The target is the sulfur relay protein TusB/DsrH from Acinetobacter.

Target sequence: MSNSTLYMIQASYAATAQVLEQLSQLYSENDQVILMGDAILAIEHPFLKQLKEIYILENEAQLLPQPDIANLKIINYAEFAELCLGFNRCISLK

Starting nanobody, numbered sequentially along the chain: QVQLVESGGGLVQPGGSLRLSCAASGFTFSEFLMTWVRQAPGKGPEWIADISKSGSINRDDSTKGRFTISRDNAKNTLYLQMTSLKPEDTALYYCLALEIDDDGGGVGGPYRGPGTQVTVSS

In silico complex, binder last:
Amino acid sequence: MSNSTLYMIQASYAATAQVLEQLSQLYSENDQVILMGDAILAIEHPFLKQLKEIYILENEAQLLPQPDIANLKIINYAEFAELCLGFNRCISLK
Amino acid sequence: QVQLVESGGGLVQPGGSLRLSCAASGFTFSEFLMTWVRQAPGKGPEWIADISKSGSINRDDSTKGRFTISRDNAKNTLYLQMTSLKPEDTALYYCLALEIDDDGGGVGGPYRGPGTQVTVSS
């Protein structure tokens, strides 16, 4: 079990850039990011583009601004539950 | 302070039964999607089942004939009834609580407990 965090980005679209700037100061190599709600509209943000992978829930995939995002993993709720267990903690950023 | 505490695990022989409980406090239990997930040594996490605030159940096909999820909102408790246990069911079993809005977005949690060990061995 690594010392790691799953970050849930749940900010409004307007607030997401500031949340991602905050996250860039907290983020470590063992952490992962899932975007939820309107935060998905910011998926082209430079910080997110440099990550090895980003998660979204499949029921929100229609919010994607474009269909082909190289580092994106689309997961269902069962996969999300499994993902949560892989981390020391899960933190919501709004 | 949110707390989830799993219990009911133990050592059981193949073919046996166990009932796991997850006692919750510090949040409105009735508003949360409740989930059982397990992790066996050296393996990744494996989702077992979830039960919505309305009582709707989704279950993994590999265990659905042997494991039954339920909740008692009056007691703030989630249950997993396990029967016909196999050595492959040996794992640490965790409950998870996630508040999901009607559009499927996460709005609270996730919260998880420390897990309860189930060991199936002769």

All structures and outcomes described here are computed predictions that have not been verified by measurement.

## Trial 1: CDR3 positions 98 and 110

L98→F/P110→V can be called a winner for predicted binding, far ahead of the starting design. F98 keeps the leucine's contact with target F80 and adds A81, while V110 stays against target M8 and exchanges C84 and C90 for F80. Binder V107 also gains a backbone hydrogen bond to target Q10 and packing against M36 and F80. Fuller burial of this hydrophobic patch may explain the gain, though neither mutation is isolated. The variant becomes the template, the design on which further mutations are made.

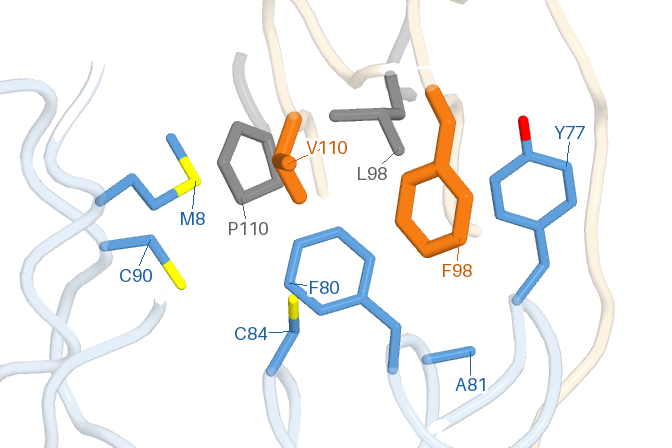
L98→F/P110→V, with old side chains in gray, new ones in orange, and target M8, Y77, F80, A81, C84 and C90 in blue. Only one of the repeated predictions is pictured each time, with dashes for its possible hydrogen bonds; some don't hold up in repeat predictions, and the text doesn't count them.

## Trial 2: CDR3 position 104

Predicted affinity after G104→P stands about level with that of the template, which is retained. Both residues only graze target N59 and E60, and the loop appears to tolerate the more rigid proline.

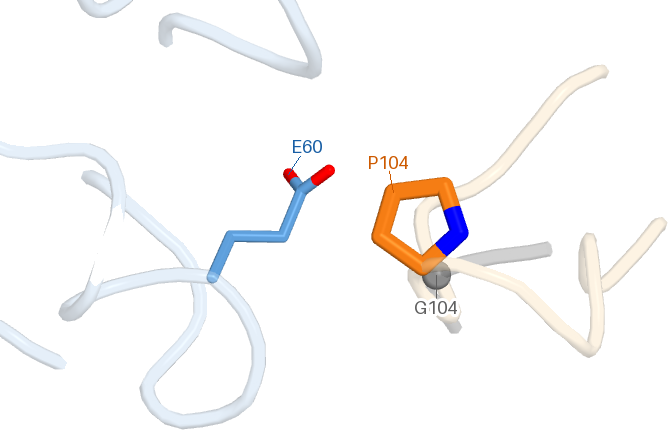
G104→P beside target E60.

## Trial 3: CDR3 positions 104 and 107

In modelled binding, the G104→S/V107→Q variant greatly underperforms the template and is discarded. S104 has no stable partner. Q107 gains target L57 and a hydrogen bond to Y77 but loses F80, suggesting that a polar amide is a poor exchange for nonpolar packing here.

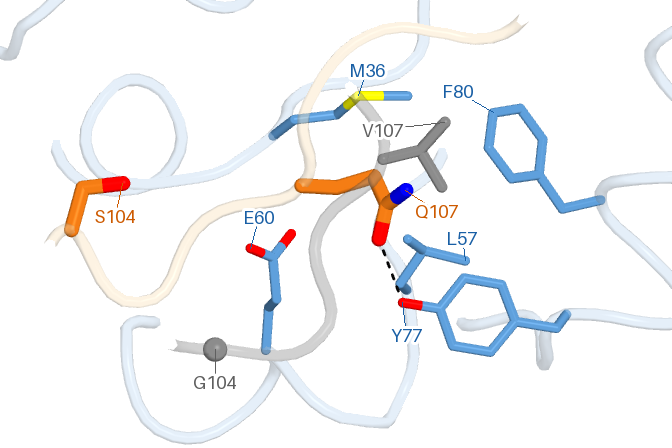
G104→S/V107→Q with target M36, L57, E60, Y77 and F80.

## Trial 4: CDR1 position 33

L33→K registers as making little difference to predicted affinity and is not adopted. Leucine rests against target Y77, whereas lysine scarcely reaches it, so this particular contact seems to contribute little.

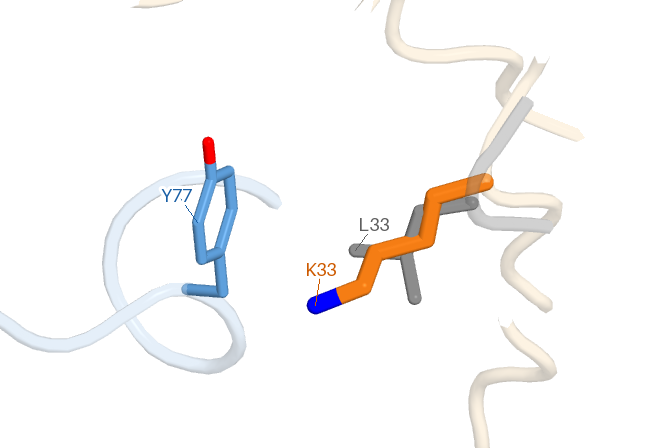
L33→K beside target Y77.

## Trial 5: CDR3 positions 106 and 107

G106→D/V107→Y is expected to be strongly detrimental to binding relative to the template, which stays. D106 loses the glycine's faint contact with target L57 and E60. Y107 gives up target F80 for L57, Y77 and a hydrogen bond to N59. Either the added charge or the bulky ring could be responsible.

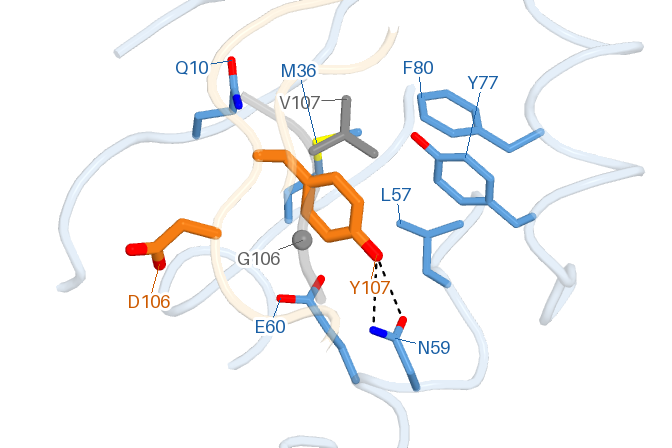
G106→D/V107→Y with target Q10, M36, L57, N59, E60, Y77 and F80.

## Trial 6: CDR3 positions 96 and 107

L96→T/V107→I loses heavily to the template in predicted binding and is set aside. The variant cannot be placed reliably on the target, so its contacts offer no explanation. In the template, binder L96 lies against target A81, where a smaller, more polar threonine may fit poorly.

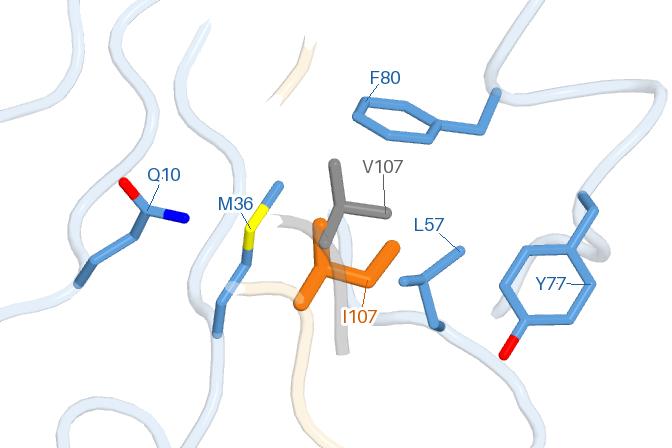
V107→I with target Q10, M36, L57, Y77 and F80.

## Trial 7: CDR1 position 33 and CDR3 position 100

Computed affinity after L33→W/I100→L falls below that of the template, and neither mutation is kept. Both positions pack against target Y77 before and after, so the contacts leave the decline unexplained.

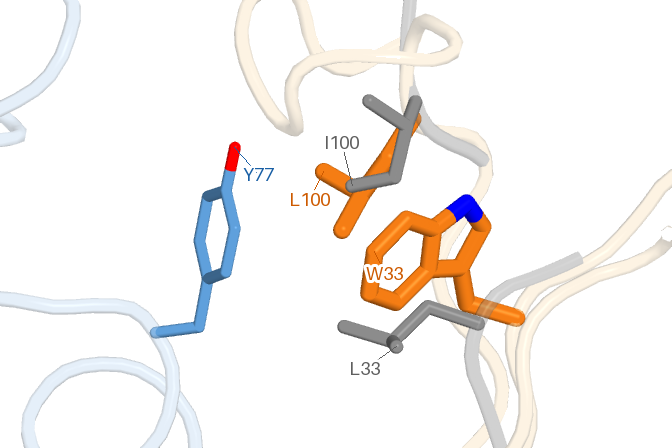
L33→W/I100→L around target Y77.

## Trial 8: Positions 33 and 100 again

The L33→Y/I100→V variant underperforms the template in predicted binding and is dropped. Both new residues still meet target Y77. A larger ring at 33 or a shorter chain at 100 may match its shape less closely.

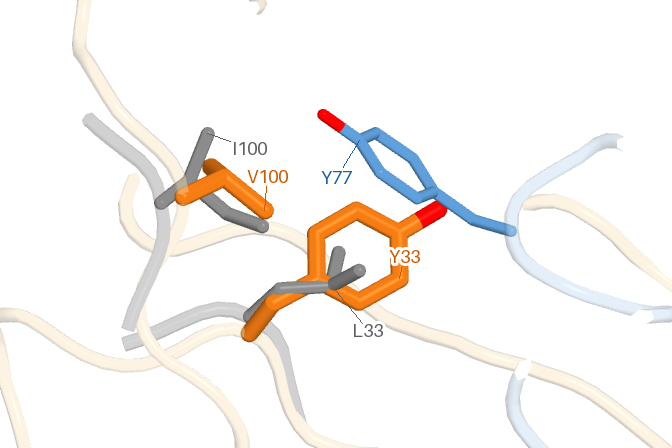
L33→Y/I100→V around target Y77.

## Trial 9: Positions 104 and 107 again

G104→T/V107→I registers as a predicted affinity gain and becomes the template. I107 preserves the valine's backbone hydrogen bond to target Q10 and its packing with M36 and F80, and the longer side chain also reaches L57 and Y77. T104, like glycine, only brushes target N59 and E60, while binder R112 loses a hydrogen bond to the backbone of target L85. Although the added packing looks favorable, this pair cannot show which mutation deserves the credit.

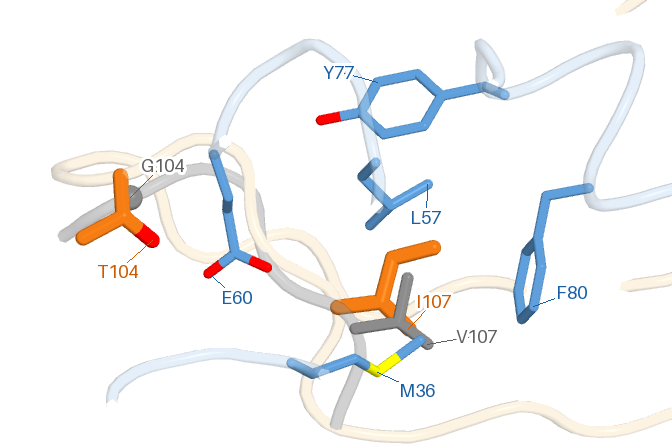
G104→T/V107→I with target M36, L57, E60, Y77 and F80.

## Trial 10: CDR3 positions 106 and 110

Relative to the new template, G106→L/V110→M is predicted to be highly detrimental to binding and is rejected. Binder position 106 remains peripheral. M110 leaves target M8 and F80 for C84 and C90, which suggests that a long side chain cannot occupy the valine's site.

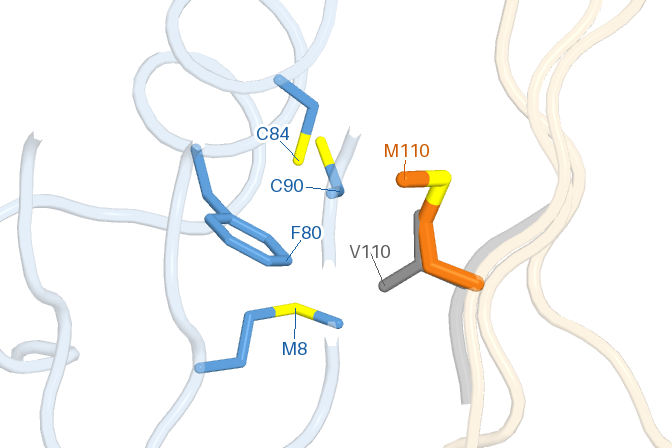
V110→M with target M8, F80, C84 and C90.

## Trial 11: CDR1 position 33 and CDR3 position 107

L33→F/I107→Y loses by a wide margin in modelled binding, leaving the template unchanged. Y107 keeps the isoleucine's partners, but binder residues 33 and 100 both lose their packing against target Y77. The larger rings may displace the loops, and new contacts from binder F98 and V110 to target C84 apparently do not compensate.

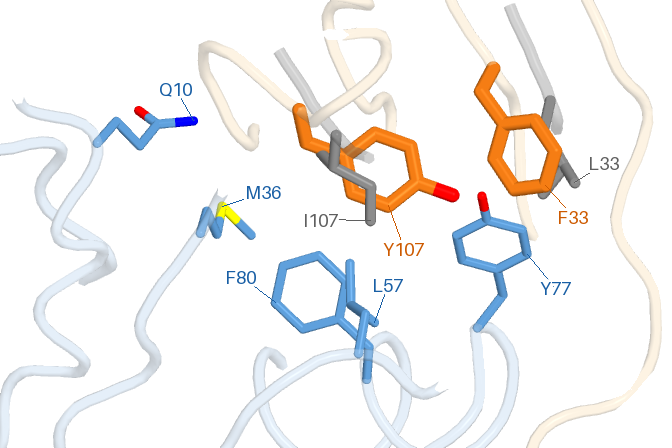
L33→F/I107→Y with target Q10, M36, L57, Y77 and F80.

## Trial 12: Glutamate at CDR3 position 104

Predicted affinity after T104→E stands far below that of the template, so threonine stays. The glutamate lightly touches target E60 and no longer N59, making repulsion between like charges plausible. Binder R112 also shifts a hydrogen bond from the backbone of target N88 to that of L85.

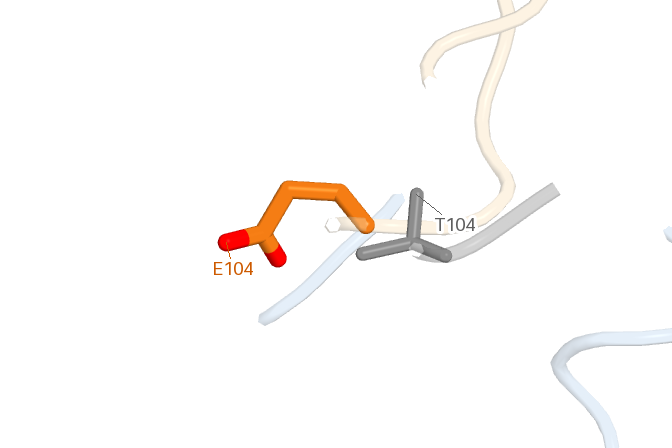
T104→E, with the old binder laid onto the new pose and no target residue near enough to draw.

## Trial 13: Glycine at CDR3 position 104

The T104→G variant greatly underperforms the template in computed binding and is not kept. This reversion shows that threonine matters when I107 is present, despite its slight contact with the target. Glycine only skims target E60, and neighboring binder G105 loses its backbone hydrogen bond to target Y77. The β-branched threonine may therefore act by shaping the loop.

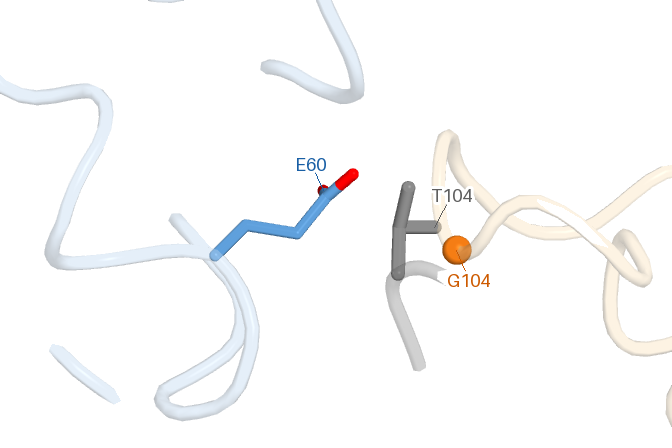
T104→G beside target E60.

## Trial 14: CDR3 position 100

I100→P registers as a large predicted loss of affinity and is discarded. Proline loses the isoleucine's packing against target Y77, binder G105 no longer bonds to that tyrosine, and binder I107 parts from target L57. Its constrained backbone probably disturbs the loop, outweighing contacts gained at target C84 and L85.

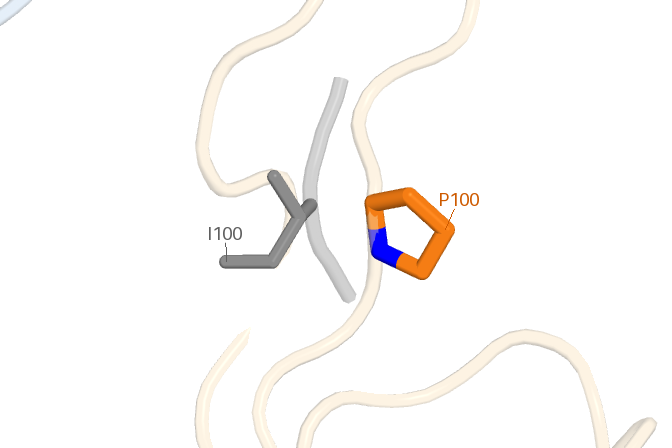
I100→P, with the old binder laid onto the new pose and no target residue near enough to draw.

## Trial 15: Serine at 104 and tyrosine at 107

T104→S/I107→Y is expected to weaken binding greatly, and the template stands. Y107 meets the same target residues as isoleucine, but S104 makes no lasting contact and binder G105 again loses its bond to target Y77. Serine may lack the branching that supports the loop, although the tyrosine could share the blame.

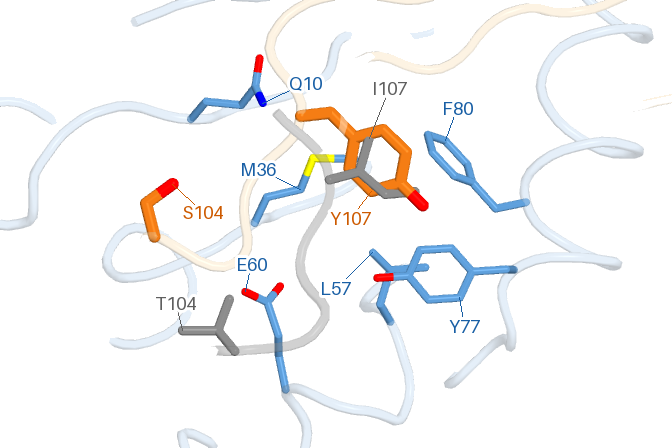
T104→S/I107→Y with target Q10, M36, L57, E60, Y77 and F80.

## Trial 16: CDR3 position 109

G109→D can be called a winner for predicted binding and is carried into the template. Glycine has no consistent target contact, whereas aspartate just reaches target K94. Attraction between opposite charges is a reasonable inference, though the contact is marginal.

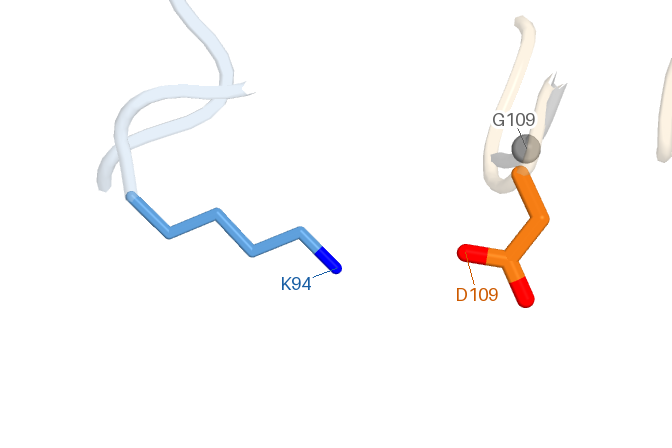
G109→D beside target K94.

## Trial 17: CDR3 positions 98 and 108

Modelled affinity after F98→Y/G108→N stands far below that of the template, which is retained. Y98 keeps target F80 and A81 and adds hydrogen bonds to the backbone of Y77 and A81. However, N108 loses the glycine's backbone bond to target Q10, and binder L33 leaves target Y77. The cost may come from burying a hydroxyl or from crowding the loop at 108.

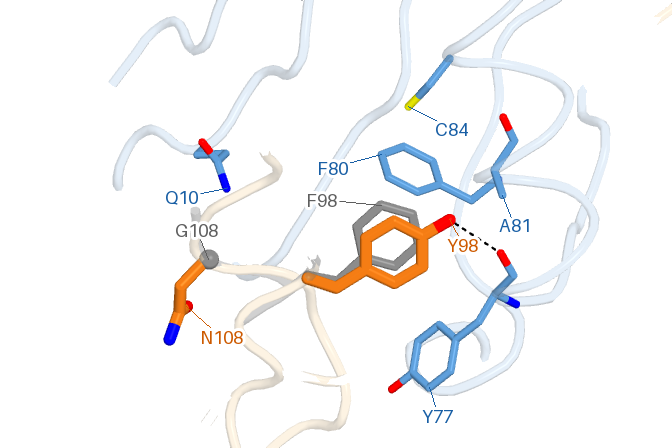
F98→Y/G108→N with target Q10, Y77, F80, A81 and C84.

## The preferred design

The best design of the series carries L98→F/G104→T/V107→I/G109→D/P110→V. Its interface is modelled with confidence, and it is predicted to bind far better than the starting nanobody.

Final sequence: QVQLVESGGGLVQPGGSLRLSCAASGFTFSEFLMTWVRQAPGKGPEWIADISKSGSINRDDSTKGRFTISRDNAKNTLYLQMTSLKPEDTALYYCLAFEIDDDTGGIGDVYRGPGTQVTVSS

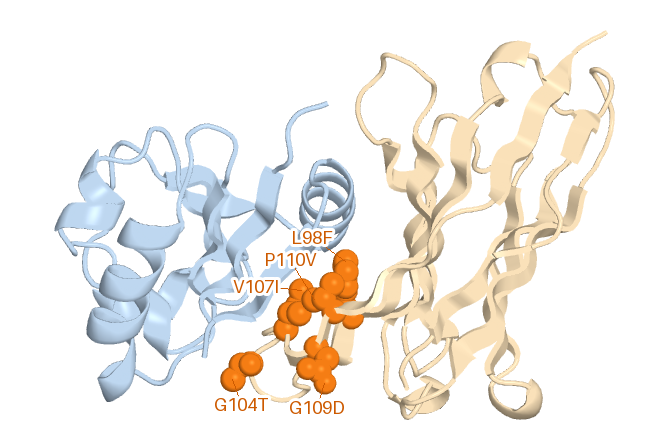
The final complex, with the target in pale blue, the binder in pale orange, and side chains that differ from the start as orange spheres.

The predictions favor hydrophobic coverage of the target's helical surface from Y77 to L85. Binder framework residues V37, P45, W47 and Y94, together with L96, cover target A78, A81, E82 and L85, while binder R112 bonds to the target backbone at C84, F87 and N88. In CDR3, the preferred combination places phenylalanine at 98, a branched aliphatic residue at 107 and a compact valine at 110 around target F80, with isoleucine at 100 against target Y77.

The predictions also favor threonine at binder position 104, aspartate at 109 near target K94, and glycines at 105 and 108, whose backbones bond to target Y77 and Q10 respectively. They disfavor proline at 100 and replacing T104 with glutamate or glycine. Aromatic residues at 33, glutamine or tyrosine at 107, substitutions at 106 and methionine at 110 also appear best avoided, although that evidence comes only from paired mutations.